The target is RNA polymerase subunit sigma-70 from Bacteroidota, possibly a single domain of it.

Target sequence: MEGCIRKESKAQETLYKAYFGYALSVALLYSNSRDEAVETVDDSFMKVFSEIARFNPAQSFKGWLRKIVINTAIDRIRRNSRNRLLQEELPDWIPNDTPGVESSLSAGEIAAMLGNLPHIHKTVFCLFDIEGYSHEEISKKLKIPESTSRVYLTRARKRMRELYEYNFNHKPGRS

Starting binder sequence: MISIEEYIEERAKEFEKFKKEGVNALTAGLIFFTIQALGYFSEEEAEEVRKELRKLFKSFIIKEE

All structures and binding effects described here come from computation rather than measurement.

The first design changes the binder's alanine 28 to isoleucine and leucine 30 to valine, and it ranks far lower than the starting sequence, which remains the template. Position 28 still rests on target Ala107 and Ile110, and position 30 on target Ile130. Elsewhere, binder Asn24 and Lys58 lose their hydrogen bonds, perhaps because a branched side chain at 28 keeps the binder from settling as closely.

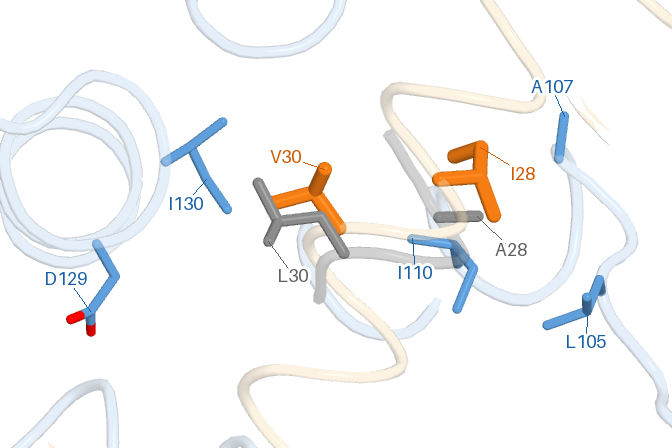
Alanine 28 to isoleucine and leucine 30 to valine near target Ala107, Ile110 and Ile130, with old side chains gray, new ones orange and target residues blue. These views use one predicted model apiece and draw its polar contacts as dashes; only those that persist from model to model count as bonds in the text.

Changing isoleucine 31 to tryptophan and arginine 54 to tyrosine is predicted to be severely damaging. The variant cannot be placed reliably on the target. In the template, binder Ile31 fills a hydrophobic pocket formed by target Ile110, Leu114, Phe125 and Ile130, while binder Arg54 lies on target Ile130 and Gly132. Tryptophan may be too large for that pocket.

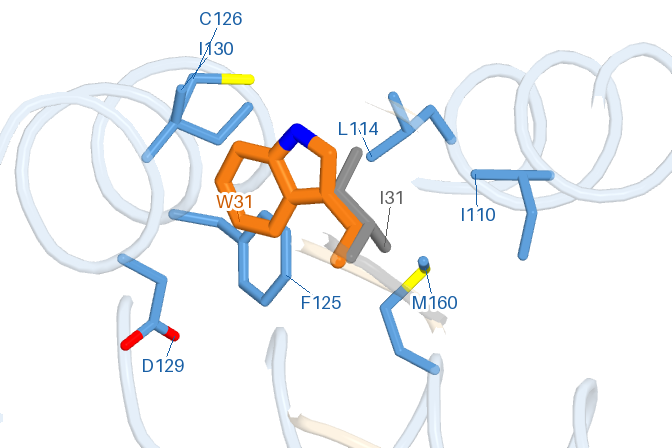
Isoleucine 31 to tryptophan, laid onto the template's pose, among target Ile110, Leu114, Phe125 and Ile130.

Phenylalanine 32 to isoleucine, with leucine 38 to tyrosine, is predicted to be neutral, and the template stays. Binder Ile32 keeps target Ile110 but trades the rings of Tyr164 and Phe168 for Leu105. Binder Tyr38 only grazes target Arg157 and Arg161, whereas leucine lay against Arg161. The aromatic contacts at 32 appear dispensable.

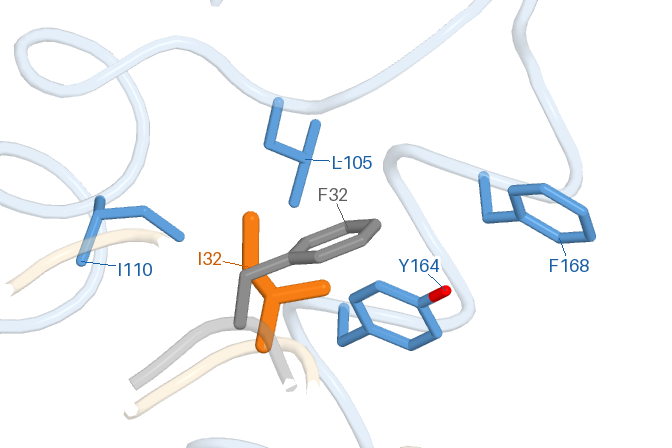
Phenylalanine 32 to isoleucine beside target Leu105, Ile110, Tyr164 and Phe168.

A design with arginine 50 to glutamate and lysine 63 to glycine is a much poorer predicted binder. Its position on the target is uncertain. Binder Arg50 sits near the like charge of target Arg157, so glutamate might seem a natural fit, but target Asp129 is also nearby and could repel it. Binder Lys63 has no lasting contact to lose, leaving the cause unsettled.

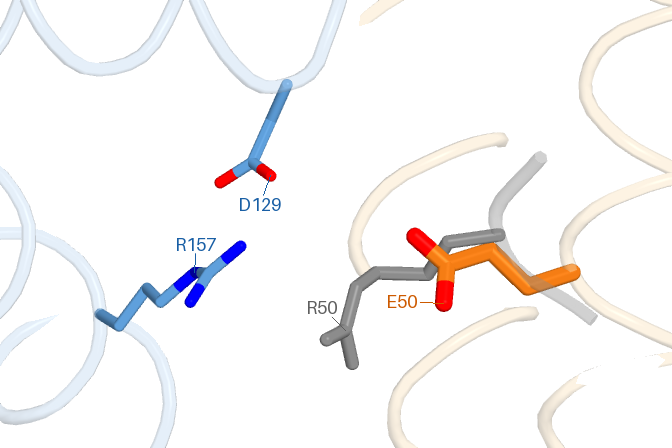
Arginine 50 to glutamate near target Asp129 and Arg157.

With isoleucine 31 to leucine and arginine 50 to lysine, the design is inferior by the score. Binder Leu31 touches the same pocket residues, and binder Lys50 forms a salt bridge with target Asp129 while staying close to Arg157. However, the binder shifts, losing the hydrogen bond from its Asn24 and the contact of its Ile35 with target Arg161. A new salt bridge does not guarantee a better design.

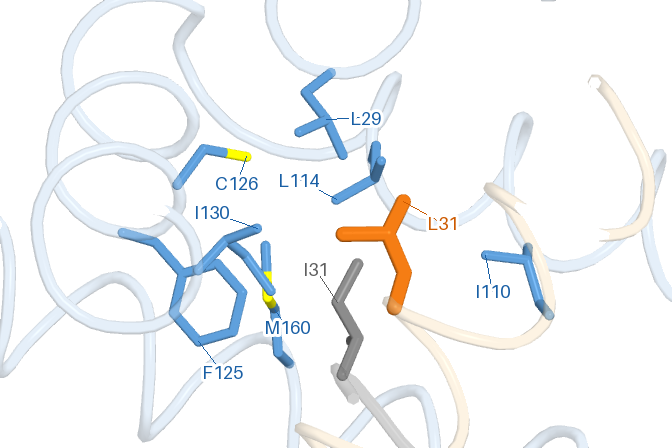
Isoleucine 31 to leucine among target Ile110, Leu114, Phe125 and Ile130.

Threonine 27 to isoleucine and glutamate 64 to tyrosine are predicted to be tolerated together, with no gain to carry forward. Binder Ile27 adds target Ser25 to the existing Leu29 contact, and position 64 still just brushes target Lys62. Added packing by binder Leu38 and Arg50 may be offset by lost hydrogen bonds at binder Lys58 and Ile62.

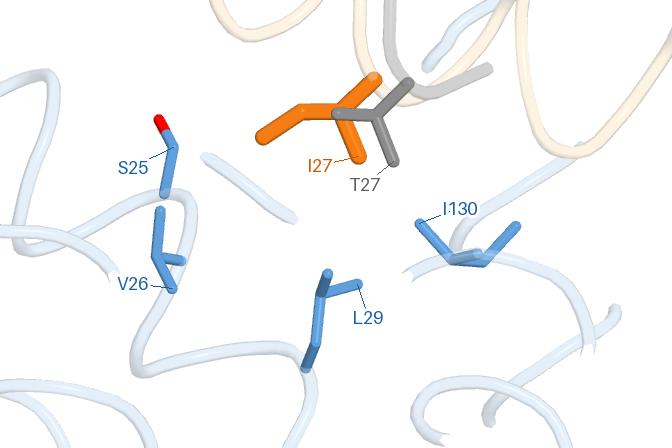
Threonine 27 to isoleucine near target Ser25 and Leu29.

Pairing isoleucine 31 to leucine with phenylalanine 32 to tryptophan ranks lower than the template. Binder Leu31 lacks isoleucine's contact with target Leu114, and binder Trp32 keeps target Tyr164 and Phe168 but loses Ile110. Both designs with Leu31 fall behind, hinting that the pocket reads shape as well as hydrophobicity, though neither tests it alone.

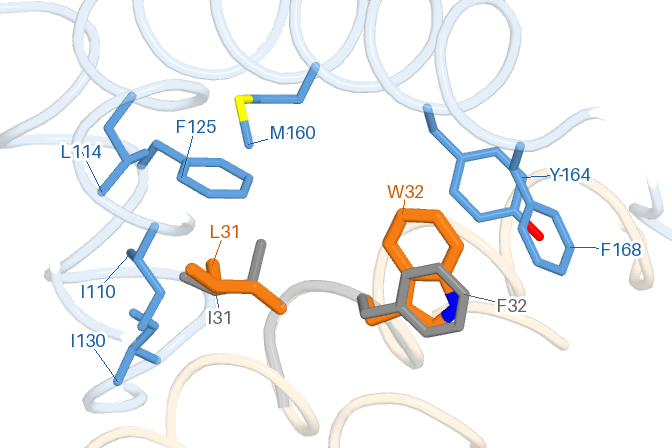
Isoleucine 31 to leucine and phenylalanine 32 to tryptophan, with target Ile110, Leu114, Tyr164 and Phe168.

The combination of asparagine 24 to leucine and isoleucine 62 to asparagine is predicted to be deleterious. Binder Leu24 touches target Ser25 but cannot make asparagine's side-chain hydrogen bond to it. Binder Asn62 gives up a backbone hydrogen bond to target Ser60 and close packing on Gly63. Neither position finds a new partner in compensation.

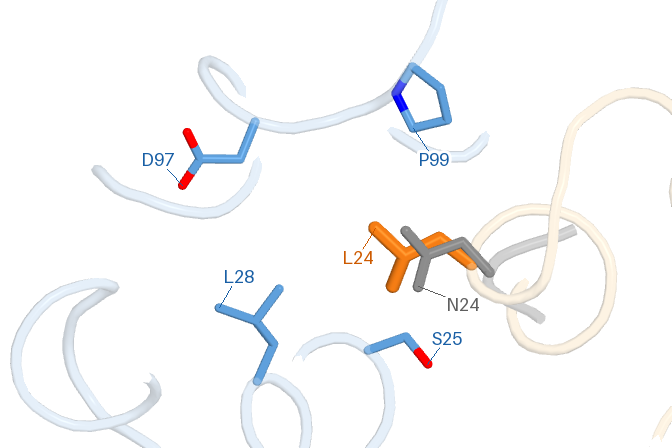
Asparagine 24 to leucine near target Ser25, Leu28 and Pro99.

Alanine 28 to phenylalanine plus threonine 34 to arginine ranks far lower. No dependable arrangement of the complex emerges. The binder's small Ala28 fits against target Ala107 and Ile110, where a ring probably lacks room. Arginine's effect at 34, where threonine only skims target Asp129, cannot be separated from this.

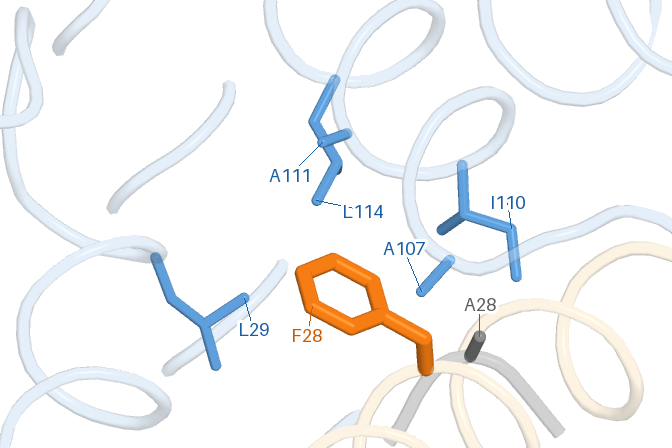
Alanine 28 to phenylalanine beside target Ala107, Ile110 and Ala111.

Alanine 28 to arginine, alongside phenylalanine 32 to tryptophan, is markedly inferior by the score. Binder Arg28 hydrogen-bonds to the backbone of target Leu105 and adds Ser106, while binder Trp32 swaps target Ile110 for Leu105. Yet the binder moves, and its Ile31 loses target Phe125. Enlarging position 28 seems to cost packing at the center of the interface.

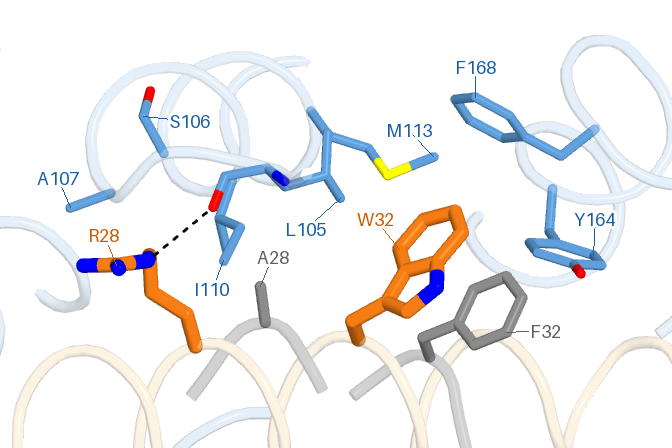
Alanine 28 to arginine and phenylalanine 32 to tryptophan, with target Leu105, Ser106, Ile110 and Tyr164.

Changing glutamate 21 to arginine and isoleucine 31 to serine is predicted to be strongly deleterious. The binder finds no well-defined placement. Its Glu21 has no persistent target contact, so the likelier cause is the small, polar serine, which would leave the hydrophobic pocket largely empty.

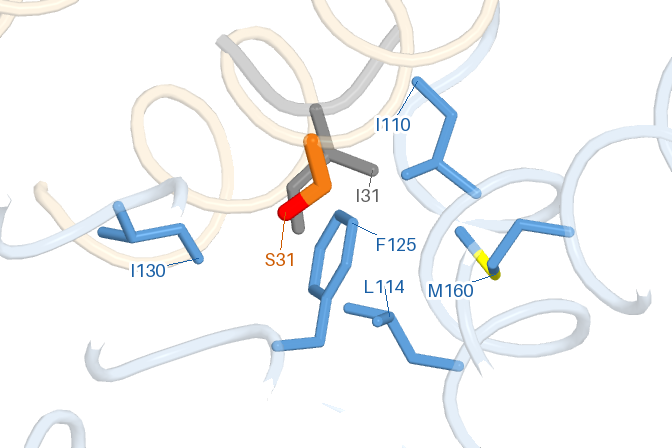
Isoleucine 31 to serine among target Ile110, Leu114, Phe125 and Ile130.

Phenylalanine 57 to aspartate with isoleucine 62 to leucine makes a far poorer predicted binder. Binder Phe57 lies against target Arg66 and Ile130, but the short, charged aspartate holds neither. The binder shifts, and its Leu62 leaves target Ser60 and Gly63 to graze Glu131. The ring may be what anchors the binder's third helix.

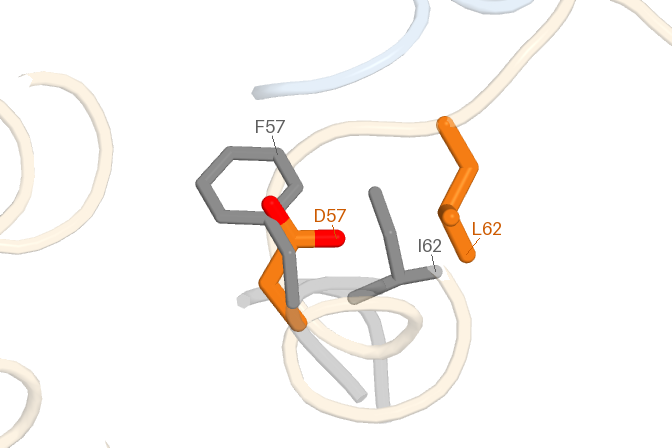
Phenylalanine 57 to aspartate and isoleucine 62 to leucine, with the old binder laid onto the new pose and no target residue near enough to draw.

The design carrying valine 23 to methionine and isoleucine 35 to lysine ranks much lower. Its binding mode is unresolved. In the template, binder Val23 touches target Tyr22 and Ser25, and binder Ile35 nestles among target Met160, Arg161 and Tyr164. Lysine would bring a positive charge into this largely nonpolar site beside an arginine, a plausible source of trouble.

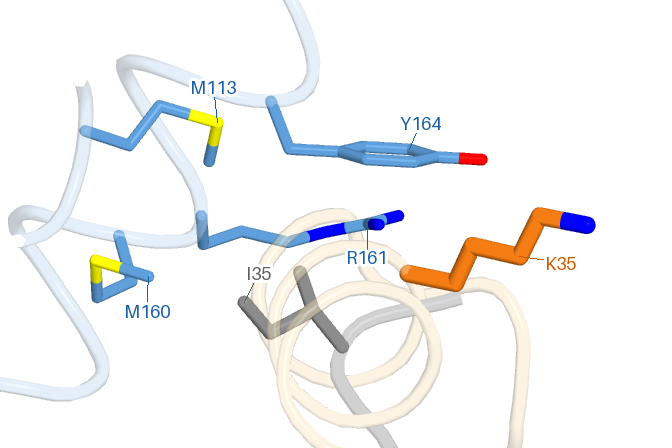
Isoleucine 35 to lysine, laid onto the template's pose, near target Met160, Arg161 and Tyr164.

Glutamine 36 to isoleucine and glutamate 47 to arginine are together predicted to be damaging. Binder Ile36 firms up a glancing contact with target Tyr164, but position 47 loses its faint contact with target Arg157, as might be expected of like charges. Binder Lys58 and Ile62 also lose their hydrogen bonds.

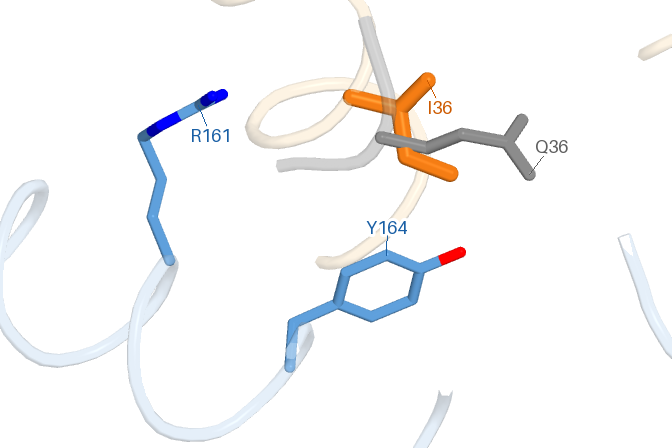
Glutamine 36 to isoleucine beside target Arg161 and Tyr164.

Phenylalanine 32 to glutamate, with arginine 50 to tyrosine, is predicted to be neutral, so the starting sequence is still the template. Binder Glu32 keeps target Tyr164 and gains Leu105, but loses Ile110 and Phe168. Binder Tyr50 lies against target Arg157 without the charge repulsion. Either both changes are mild or their effects cancel.

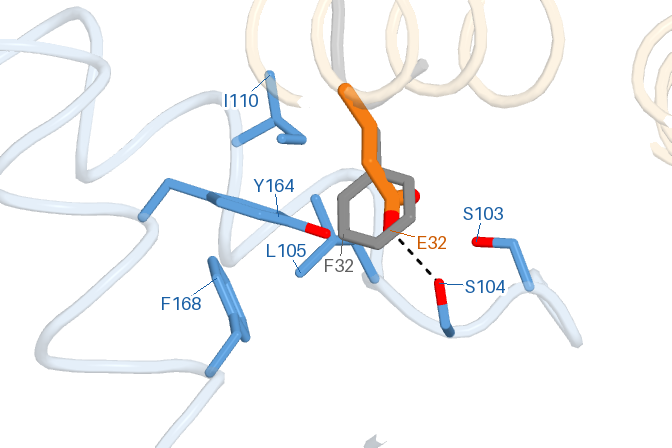
Phenylalanine 32 to glutamate near target Leu105, Ile110, Tyr164 and Phe168.

With isoleucine 31 to lysine and arginine 54 to glutamine, the design is far inferior by the score. The complex has no trustworthy geometry. Burying a charge in the pocket that binder Ile31 fills should be costly, and the shorter glutamine may also miss target Ile130 and Gly132.

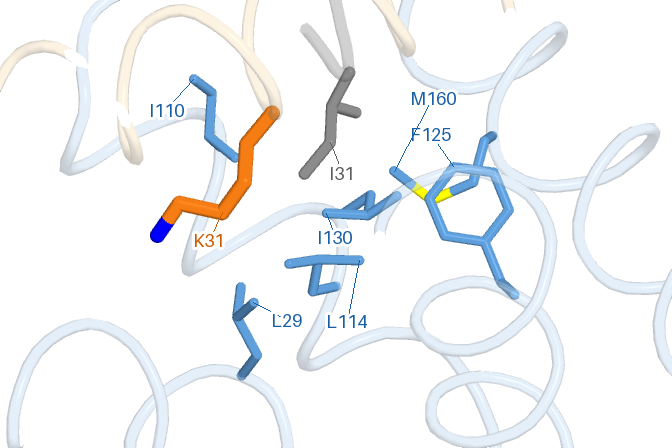
Isoleucine 31 to lysine among target Ile110, Leu114, Phe125 and Ile130.

Changing asparagine 24 to phenylalanine and isoleucine 35 to methionine is predicted to be beneficial, and this design becomes the template. Binder Phe24 gives up the hydrogen bond to target Ser25 but reaches Ala107 and Ala111, which leucine at this position did not. The long, flexible binder Met35 keeps target Met160, Arg161 and Tyr164 and adds Phe125. Wider hydrophobic coverage probably outweighs the lost bond and binder Phe32's lost contact with target Ile110, though either change could be responsible.

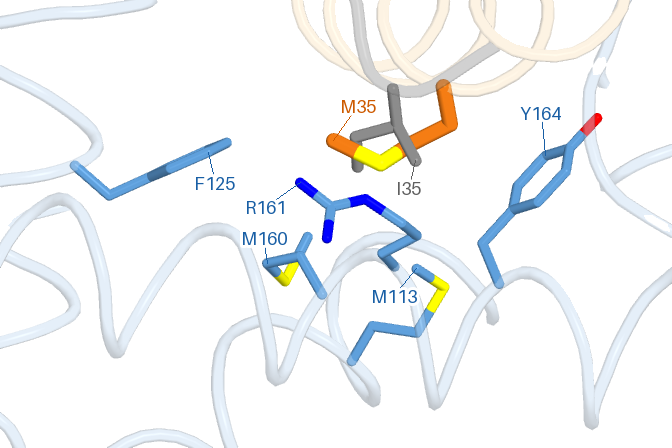
Isoleucine 35 to methionine among target Phe125, Met160, Arg161 and Tyr164.

Phenylalanine 18 to leucine together with isoleucine 62 to leucine ranks higher than that template and replaces it. Binder Leu18 meets target Leu105, where phenylalanine had no stable partner, and binder Leu62 moves from target Ser60 and Gly63 onto Lys62. Since Leu62 is compatible with a gain here, Asp57 looks the likelier cause of the earlier drop when those two were paired.

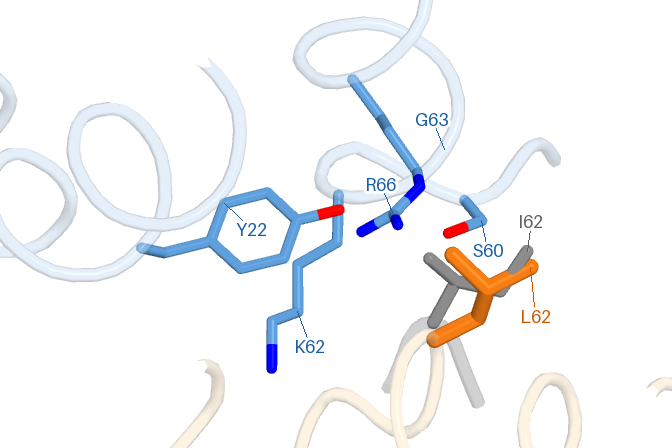
Isoleucine 62 to leucine near target Ser60, Lys62 and Gly63.

Valine 23 to proline with arginine 50 to isoleucine is predicted to be advantageous, and both changes are kept. Binder Pro23 retains target Tyr22 and Ser25, and its rigid ring may steady the start of the second helix. Binder Ile50 makes only slight contact with target Asp129 and Arg157 and, being uncharged, repels neither. Binder Met35 gains a backbone hydrogen bond with target Arg161. Charge relief need not be the whole explanation, since the design with Tyr50 showed no gain.

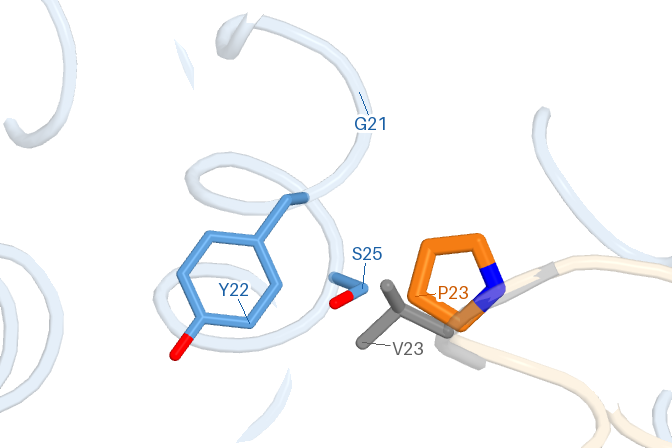
Valine 23 to proline beside target Gly21, Tyr22 and Ser25.

This design is the best overall and a far better predicted binder than the start. It carries Leu18, Pro23, Phe24, Met35, Ile50 and Leu62, and its interface is modelled with confidence.

Final binder sequence: MISIEEYIEERAKEFEKLKKEGPFALTAGLIFFTMQALGYFSEEEAEEVIKELRKLFKSFILKEE

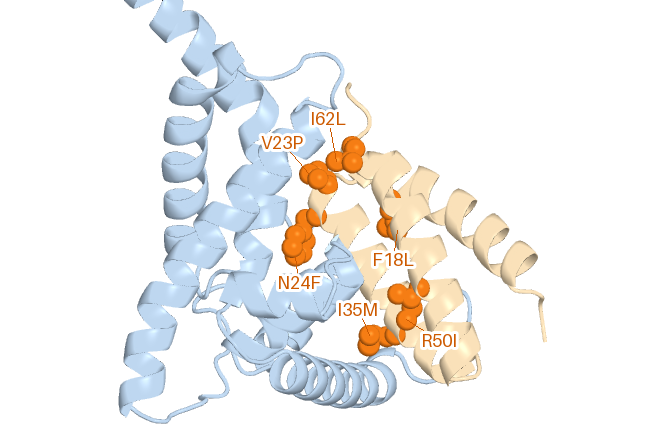
The whole final complex, with the target pale blue, the binder pale orange and side chains that differ from the start as orange spheres.

The predictions favor a hydrophobic face on the binder's second helix, matched closely in size to the target. Position 31 appears to need isoleucine against target Ile110, Phe125 and Ile130, and position 28 a small alanine against target Ala107 and Ile110. Larger nonpolar side chains suit the flanks: phenylalanine at 24 spreads over target Leu28, Val101, Ala107 and Ala111, and methionine at 35 spans target Phe125, Met160, Arg161 and Tyr164. Position 32 seems more forgiving.

On the third helix, the favored design keeps Phe57 against target Arg66 and Ile130, with Arg54 and Lys58 hydrogen-bonding to the target backbone at Asp129 and Glu131. Position 50 is uncharged, and binder Glu47 forms a salt bridge with target Arg157. Binder Leu18, Pro23 and Leu62 complete the edges. Because changes came in pairs, these individual preferences remain inferences. The predictions argue against bulk at 28, any tested replacement at 31, a charge at 35 or 57, and trading central packing for a new polar contact.